# Side-chain changes in a nanobody designed against a LuxR-related regulator

The target was a LuxR C-terminal-related transcriptional regulator from Streptomycetaceae, possibly a single domain of the full protein.

Target sequence: MTHDHLDRLRIAADRTKGLSRRRAEVLDLIGKDFSNQEIAALLQIEERTVKAHTAALFEQLGVGSRIQLAQAALLCRLEDCT

The site was a largely helical surface that mixed small and hydrophobic side chains with charged and polar ones. The binder was a 123-residue nanobody, numbered here sequentially along its chain.

Starting design: QVQLQESGGGLVQAGSSLRLACAATGSVSGLSAMGWYRQAPGKQRGMVAIINNKDMTHYADSVKGRFTISRDNAKNTVYLQMNSLKPEDTATYYCHAVRLTPLYGGSILDQYWGQGTQVTVSS

Co-folded model of the target and the binder:
Amino acid sequence: MTHDHLDRLRIAADRTKGLSRRRAEVLDLIGKDFSNQEIAALLQIEERTVKAHTAALFEQLGVGSRIQLAQAALLCRLEDCT
Amino acid sequence: QVQLQESGGGLVQAGSSLRLACAATGSVSGLSAMGWYRQAPGKQRGMVAIINNKDMTHYADSVKGRFTISRDNAKNTVYLQMNSLKPEDTATYYCHAVRLTPLYGGSILDQYWGQGTQVTVSS
């Protein structure tokens, strides 16, 4: 993991503080390795709505992949950035 | 603590049907979703079907139109009706249950897995 990569993840984790409740819930479940269909079932929303939240998460957290979303969610949980 | 017990697996010929059952016991109040996952040798475990506590269902593309998940709330049991079985459906099928407790700043997730039941579909 490069220095630049870790810095971007820490910035993303800090930005989680500005997320809406629903987007924070989606991010949390991405960090727990659930698929969009599984998240849709758990949150009782449509899969297309989960996809829209995921797209917004990429933009709002400044990351480019689902793996990076999961890493940001884990880092936030380990650093207690609630 | 939740215990999951699968039943109904077996060896069948292609085109046949099977019905899997998963009985949940223990502290089953408040389960958010139950479902079926499968894993064939050398493959990753993958979702097959999920049903939540509002009876919303989700299916893997490979099983849509052939498999149906249903729930009997009185027995805390979910079923997977598997029709038109194909050799590629051969796998160990696992029951899965989830309790999701929403909280500020995250959620508490409890996951439970069964021991698995083998389904083998011969050509």

Initially, the binder's framework met target Q37 and E38, its CDR2 loop lay across Q37, E38, A41 and Q44, and its CDR3 loop reached D28, K32, F34 and L42. All structures and binding effects were computed, not measured, and may be mistaken. Each variant was compared with the working design, the best one up to that point. Mutations always refer to the binder.

## 1. Y104P

Predicted engagement of the target by the Y104P variant was essentially unchanged. Neither tyrosine nor proline made a steady contact from this CDR3 position, which probably explains why so drastic an exchange mattered little. Y104 was retained.

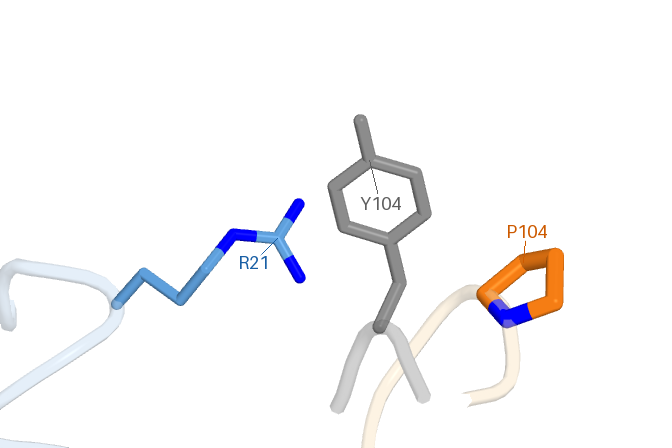
Y104P near target R21, with the old side chain in gray, the new one in orange and the target in blue. Dashes in these pictures mark polar contacts in a single prediction; the description keeps to bonds found in a majority of the models.

## 2. K54N

The predicted consequence of K54N was preserved binding. Like lysine, asparagine at this CDR2 position hydrogen-bonded to target Q44 and packed against it, suggesting that the charge was dispensable. New contacts from binder H58 to target A40 and from binder S107 to target K32 brought no evident benefit, and K54 stayed.

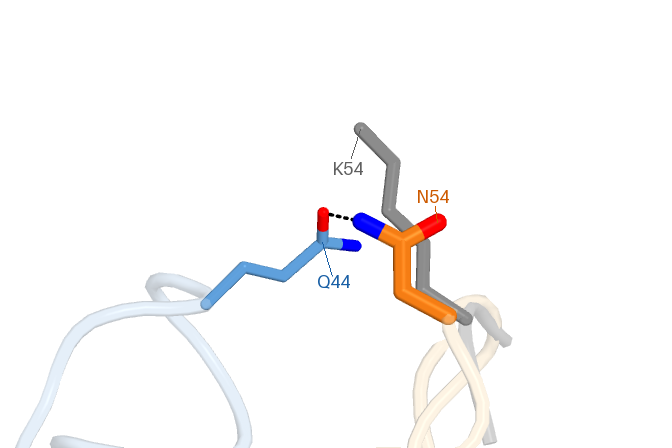
K54N beside target Q44.

## 3. S32M

When S32M was introduced, predicted affinity fell. The CDR1 serine had only grazed target L42, and the variant could not be placed reliably on the target. The longer methionine may have lacked room, and it was discarded.

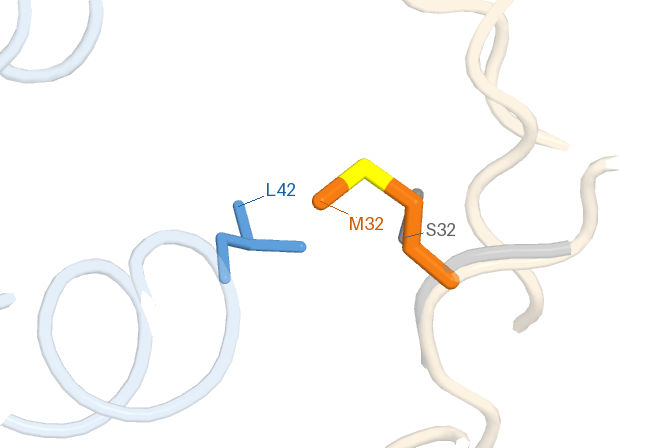
S32M and target L42, with the variant superimposed on the earlier pose.

## 4. L100V

With L100V, the binder was expected to bind less tightly. L100, in CDR3, lay in marginal contact with target L29, L42 and L43. Valine yielded no dependable pose, perhaps because it was less suited to reaching this hydrophobic patch, so leucine remained.

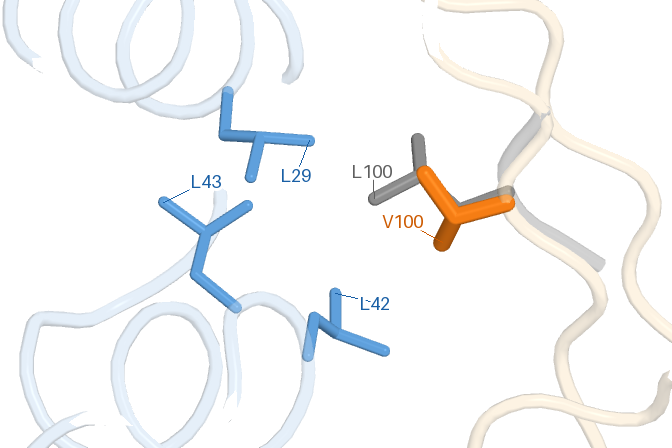
L100V with target L29, L42 and L43.

## 5. I50F

I50F undermined the modelled interaction. The CDR2 isoleucine had packed against target E38 and A41, whereas the phenylalanine variant had no well-defined binding mode. A rigid ring may have been too bulky against the helix, and the mutation was rejected.

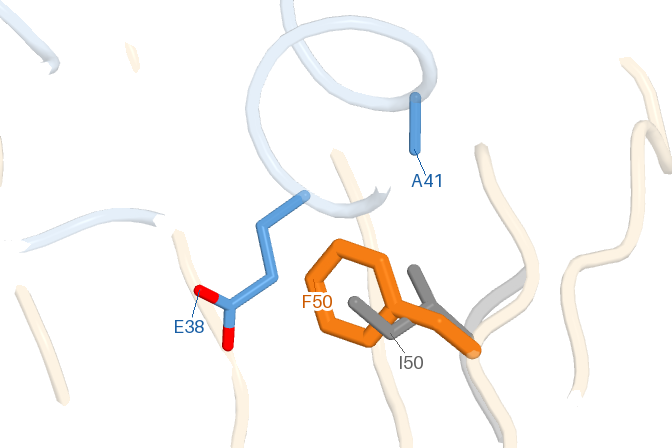
I50F with target E38 and A41.

## 6. I50Q

Adding I50Q was predicted to make binding weaker, again without a trustworthy pose. Glutamine is flexible and polar, so bulk alone seemed unlikely to explain both results. The surface at target E38 and A41 apparently suited a compact aliphatic group, and I50 was kept.

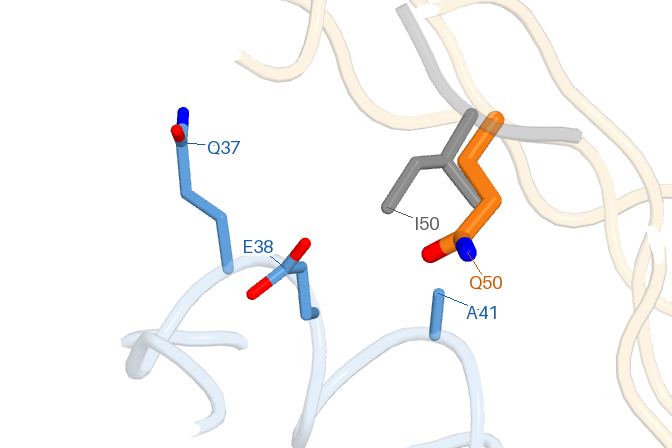
I50Q with target Q37, E38 and A41.

## 7. S32V and L100F

Predicted engagement by the variant carrying S32V and L100F waned. Both original residues had lightly touched target L42, and both replacements were larger. Crowding was plausible, but the pose was uncertain and neither mutation could be singled out. Both were dropped.

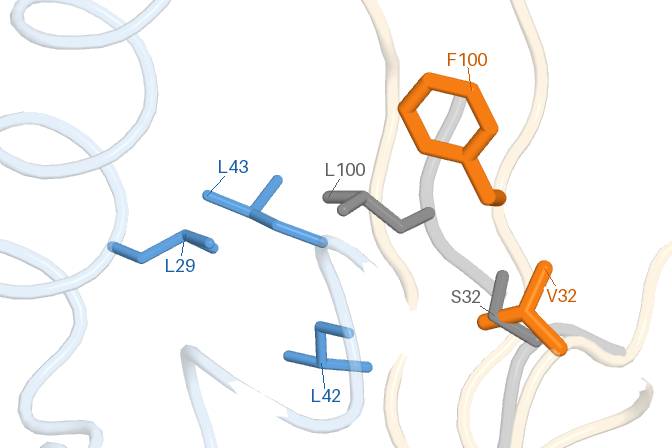
S32V and L100F with target L29, L42 and L43, superimposed on the earlier pose.

## 8. N52M and K54S

The computed consequence of N52M with K54S was weakened binding, and no reliable pose emerged. In CDR2, N52 had hydrogen-bonded to the backbone of target A41, which methionine's side chain cannot do, while serine might have fallen short of K54's partner, Q44. Their effects could not be separated, and neither was adopted.

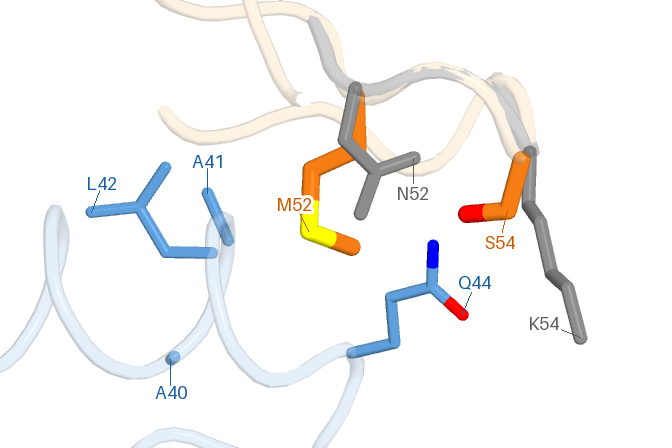
N52M and K54S with target A40, A41, L42 and Q44, superimposed on the earlier pose.

## 9. L100I

When L100I was introduced, predicted affinity fell and the pose became uncertain. Isoleucine matches leucine in size but, like valine, branches next to the backbone. Shape therefore seemed to matter, either for approaching target L29, L42 and L43 or for the conformation of CDR3. L100 stayed.

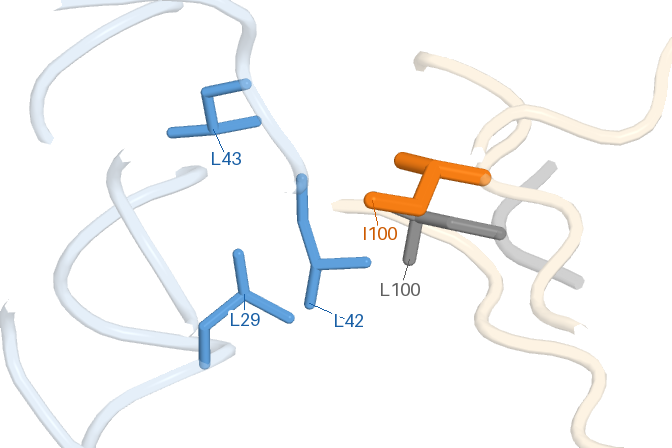
L100I with target L29, L42 and L43.

## 10. K54V

With K54V, the binder was expected to bind more tightly. Valine packed against target Q44 without lysine's hydrogen bond, and binder Y37 stopped packing on target E38. Binder S107 gained a hydrogen bond to target K32, but that had also occurred with K54N to no advantage. The contacts thus left the gain unexplained, although a compact nonpolar group may be easier to bury than a polar one. This variant became the working design.

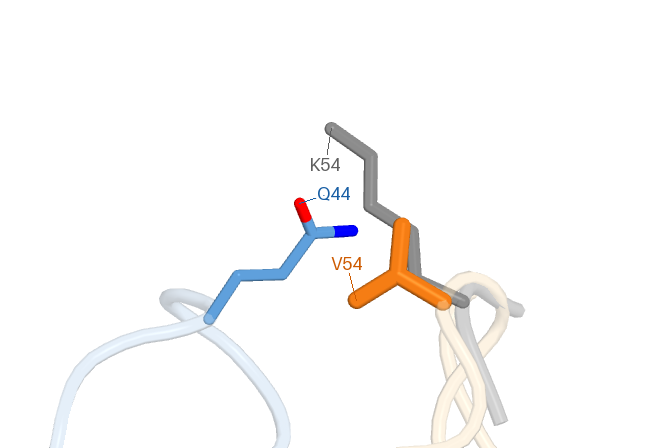
K54V beside target Q44.

## 11. H58F

H58F reinforced the modelled interaction. In CDR2, histidine had packed against target Q37 and A41; phenylalanine covered A40 and A41 instead, and binder Y37 recovered its packing on target E38. The alanines' methyl groups plausibly suited a nonpolar ring better than an imidazole. F58 was carried forward with V54.

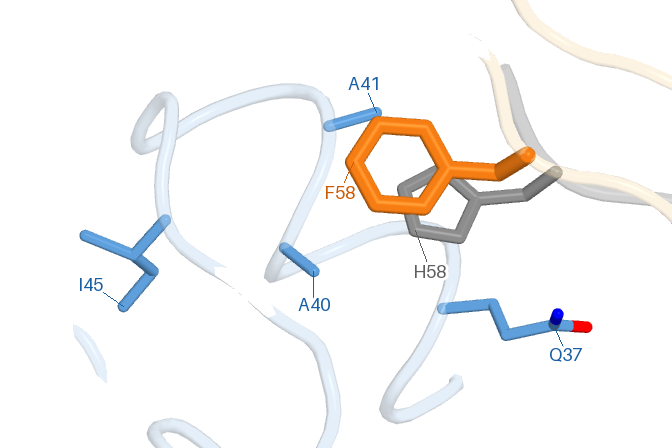
H58F with target Q37, A40, A41 and I45.

## 12. P102L and L109V

Adding P102L and L109V, both in CDR3, was predicted to make binding tighter. Proline had made no steady contact, whereas L102 packed against target E25 and L43. V109 kept leucine's contact with target F34 but gave up K32. Binder Q111 also settled against F34, and binder L100 shifted its packing from target L29 to L42. Broader nonpolar coverage may have helped, though neither mutation could be credited alone. Both entered the working design.

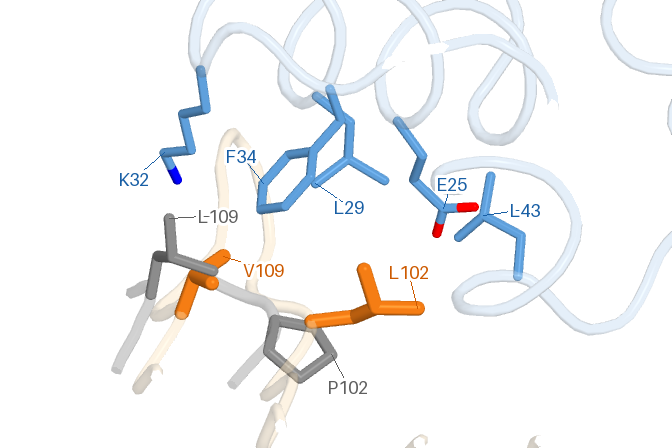
P102L and L109V with target E25, L29, K32, F34 and L43.

## 13. L102I

Predicted engagement by the L102I variant held about level. Isoleucine still packed against target E25 but lost L43, suggesting that the latter contact was not essential. L102 was retained.

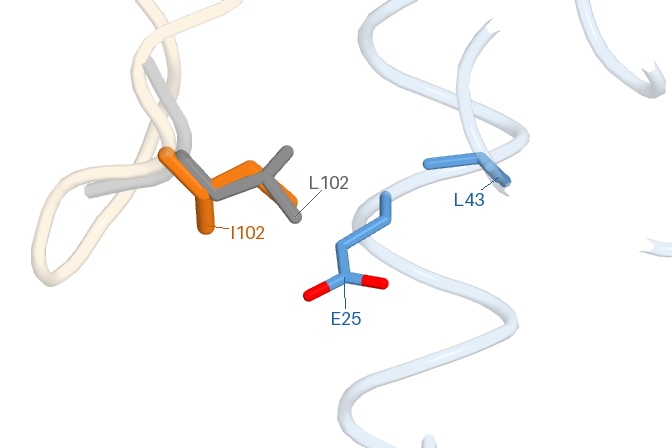
L102I with target E25 and L43.

## 14. N52K

The predicted consequence of N52K was greatly weakened binding. The hydrogen bond to the backbone of target A41 disappeared, and in a shifted pose lysine bonded to the backbone of target D33 and packed on F34. Binder I50 lost target A41, while binder N53 and V54 both lost Q44. The short asparagine had apparently held CDR2 in register, and it was kept.

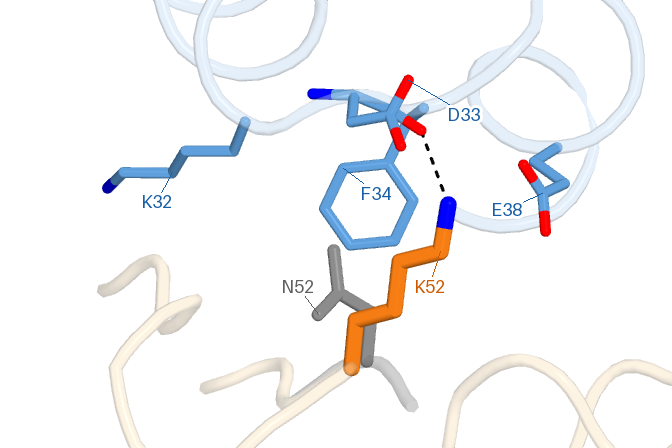
N52K with target K32, D33, F34 and E38, the earlier binder superimposed on the new pose.

## 15. Q111M

When Q111M was introduced, predicted affinity held. Both side chains packed against target F34 from CDR3, so the contact probably depended more on their similar length than on polarity. Q111 remained.

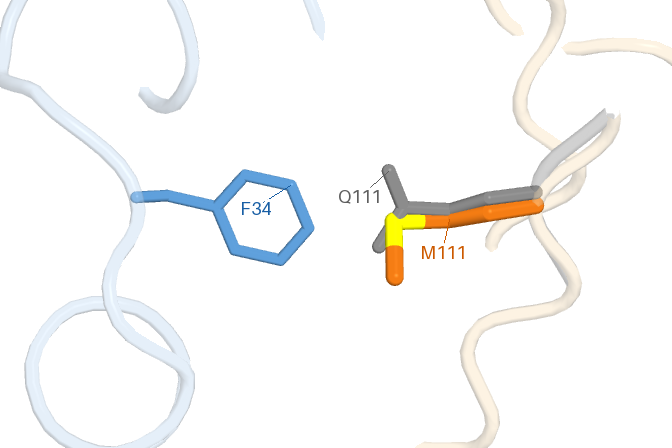
Q111M beside target F34.

## 16. V109I

With V109I, the binder was expected to bind about as tightly. Isoleucine packed against target F34 as valine had, and its extra carbon found no new partner. V109 stayed.

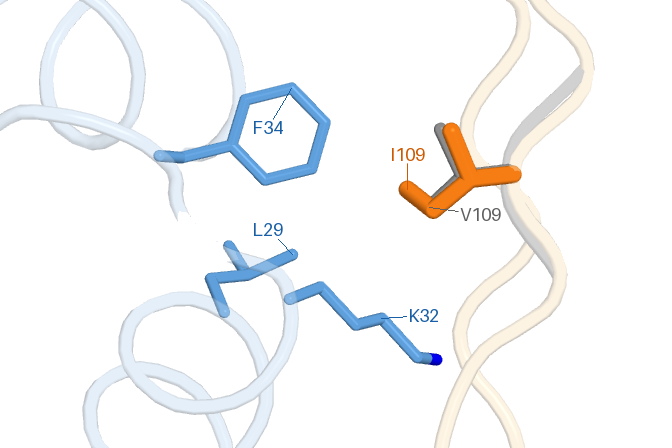
V109I with target L29, K32 and F34.

## 17. F58Y

F58Y left the predicted strength of the interaction largely undisturbed. Tyrosine preserved the packing on target A40 and A41 and added hydrogen bonds to the backbone of A40 and I45. These may only have repaid the cost of stripping water from the hydroxyl. F58 was retained.

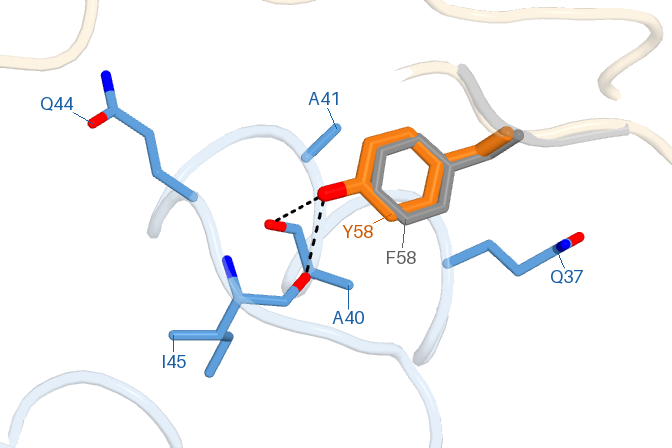
F58Y with target Q37, A40, A41, Q44 and I45.

## 18. V109K

Adding V109K was predicted to make binding weaker. Lysine still packed on target F34 and gained a hydrogen bond to the backbone of target K32, and binder L100 regained target L29. However, binder Y37, L102 and Q111 lost their packing on target E38, E25 and F34, respectively. A long, positive side chain near K32 may have unsettled the interface, and the mutation was rejected.

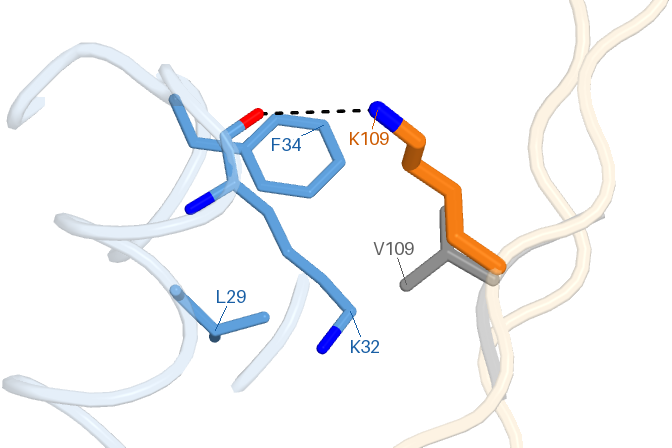
V109K with target L29, K32 and F34.

## 19. G106R

Predicted engagement by the G106R variant was about the same. The CDR3 glycine had only brushed target D28, whereas arginine brought its positive charge close to target R77. Binder Y104 gained packing on target R21, and the backbone of binder S107 hydrogen-bonded to D28, perhaps offsetting the repulsion. G106 was kept.

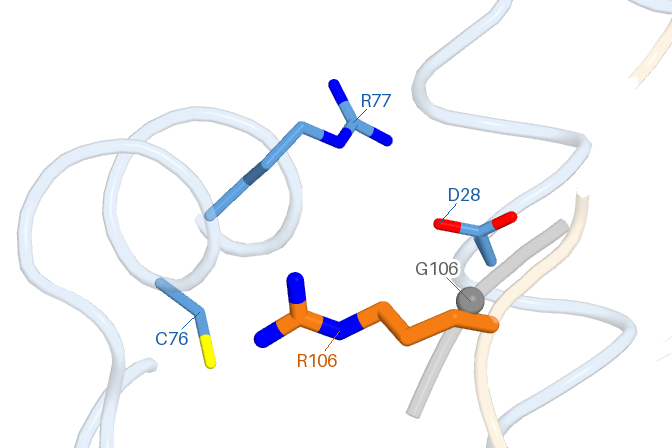
G106R with target D28, C76 and R77.

## The final design and the target's preferences

The best design was variant 12, carrying K54V, H58F, P102L and L109V. It was predicted to bind far better than the starting design, with a confidently modelled interface.

Final design: QVQLQESGGGLVQAGSSLRLACAATGSVSGLSAMGWYRQAPGKQRGMVAIINNVDMTFYADSVKGRFTISRDNAKNTVYLQMNSLKPEDTATYYCHAVRLTLLYGGSIVDQYWGQGTQVTVSS

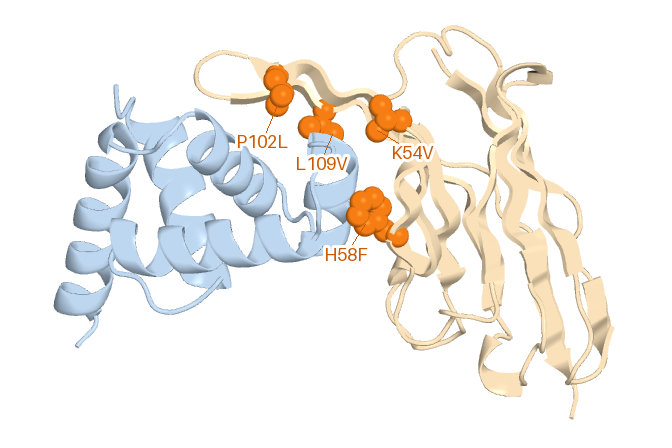
The final complex, with the target in pale blue, the binder in pale orange and the mutated side chains as orange spheres.

In CDR2, the predictions favored a compact aliphatic I50 against target E38 and A41, N52 bonded to the A41 backbone, valine at 54 against Q44, and phenylalanine or tyrosine at 58 over A40 and A41. In CDR3, they favored leucine specifically at 100 beside target L42, leucine or isoleucine at 102 against E25, and valine or isoleucine at 109 with glutamine or methionine at 111 against F34. Binder Y37, N53, Y59 and S107 supplied hydrogen bonds to target E38, Q44, Q37 and the D28–K32 pair, respectively, but were never varied.

The predictions disfavored methionine at binder position 32, phenylalanine or glutamine at 50, valine or isoleucine at 100, and lysine at 109 or, above all, at 52. Extra hydrogen bonds did not by themselves improve predicted binding; the gains came with well-fitted nonpolar side chains around the existing polar anchors.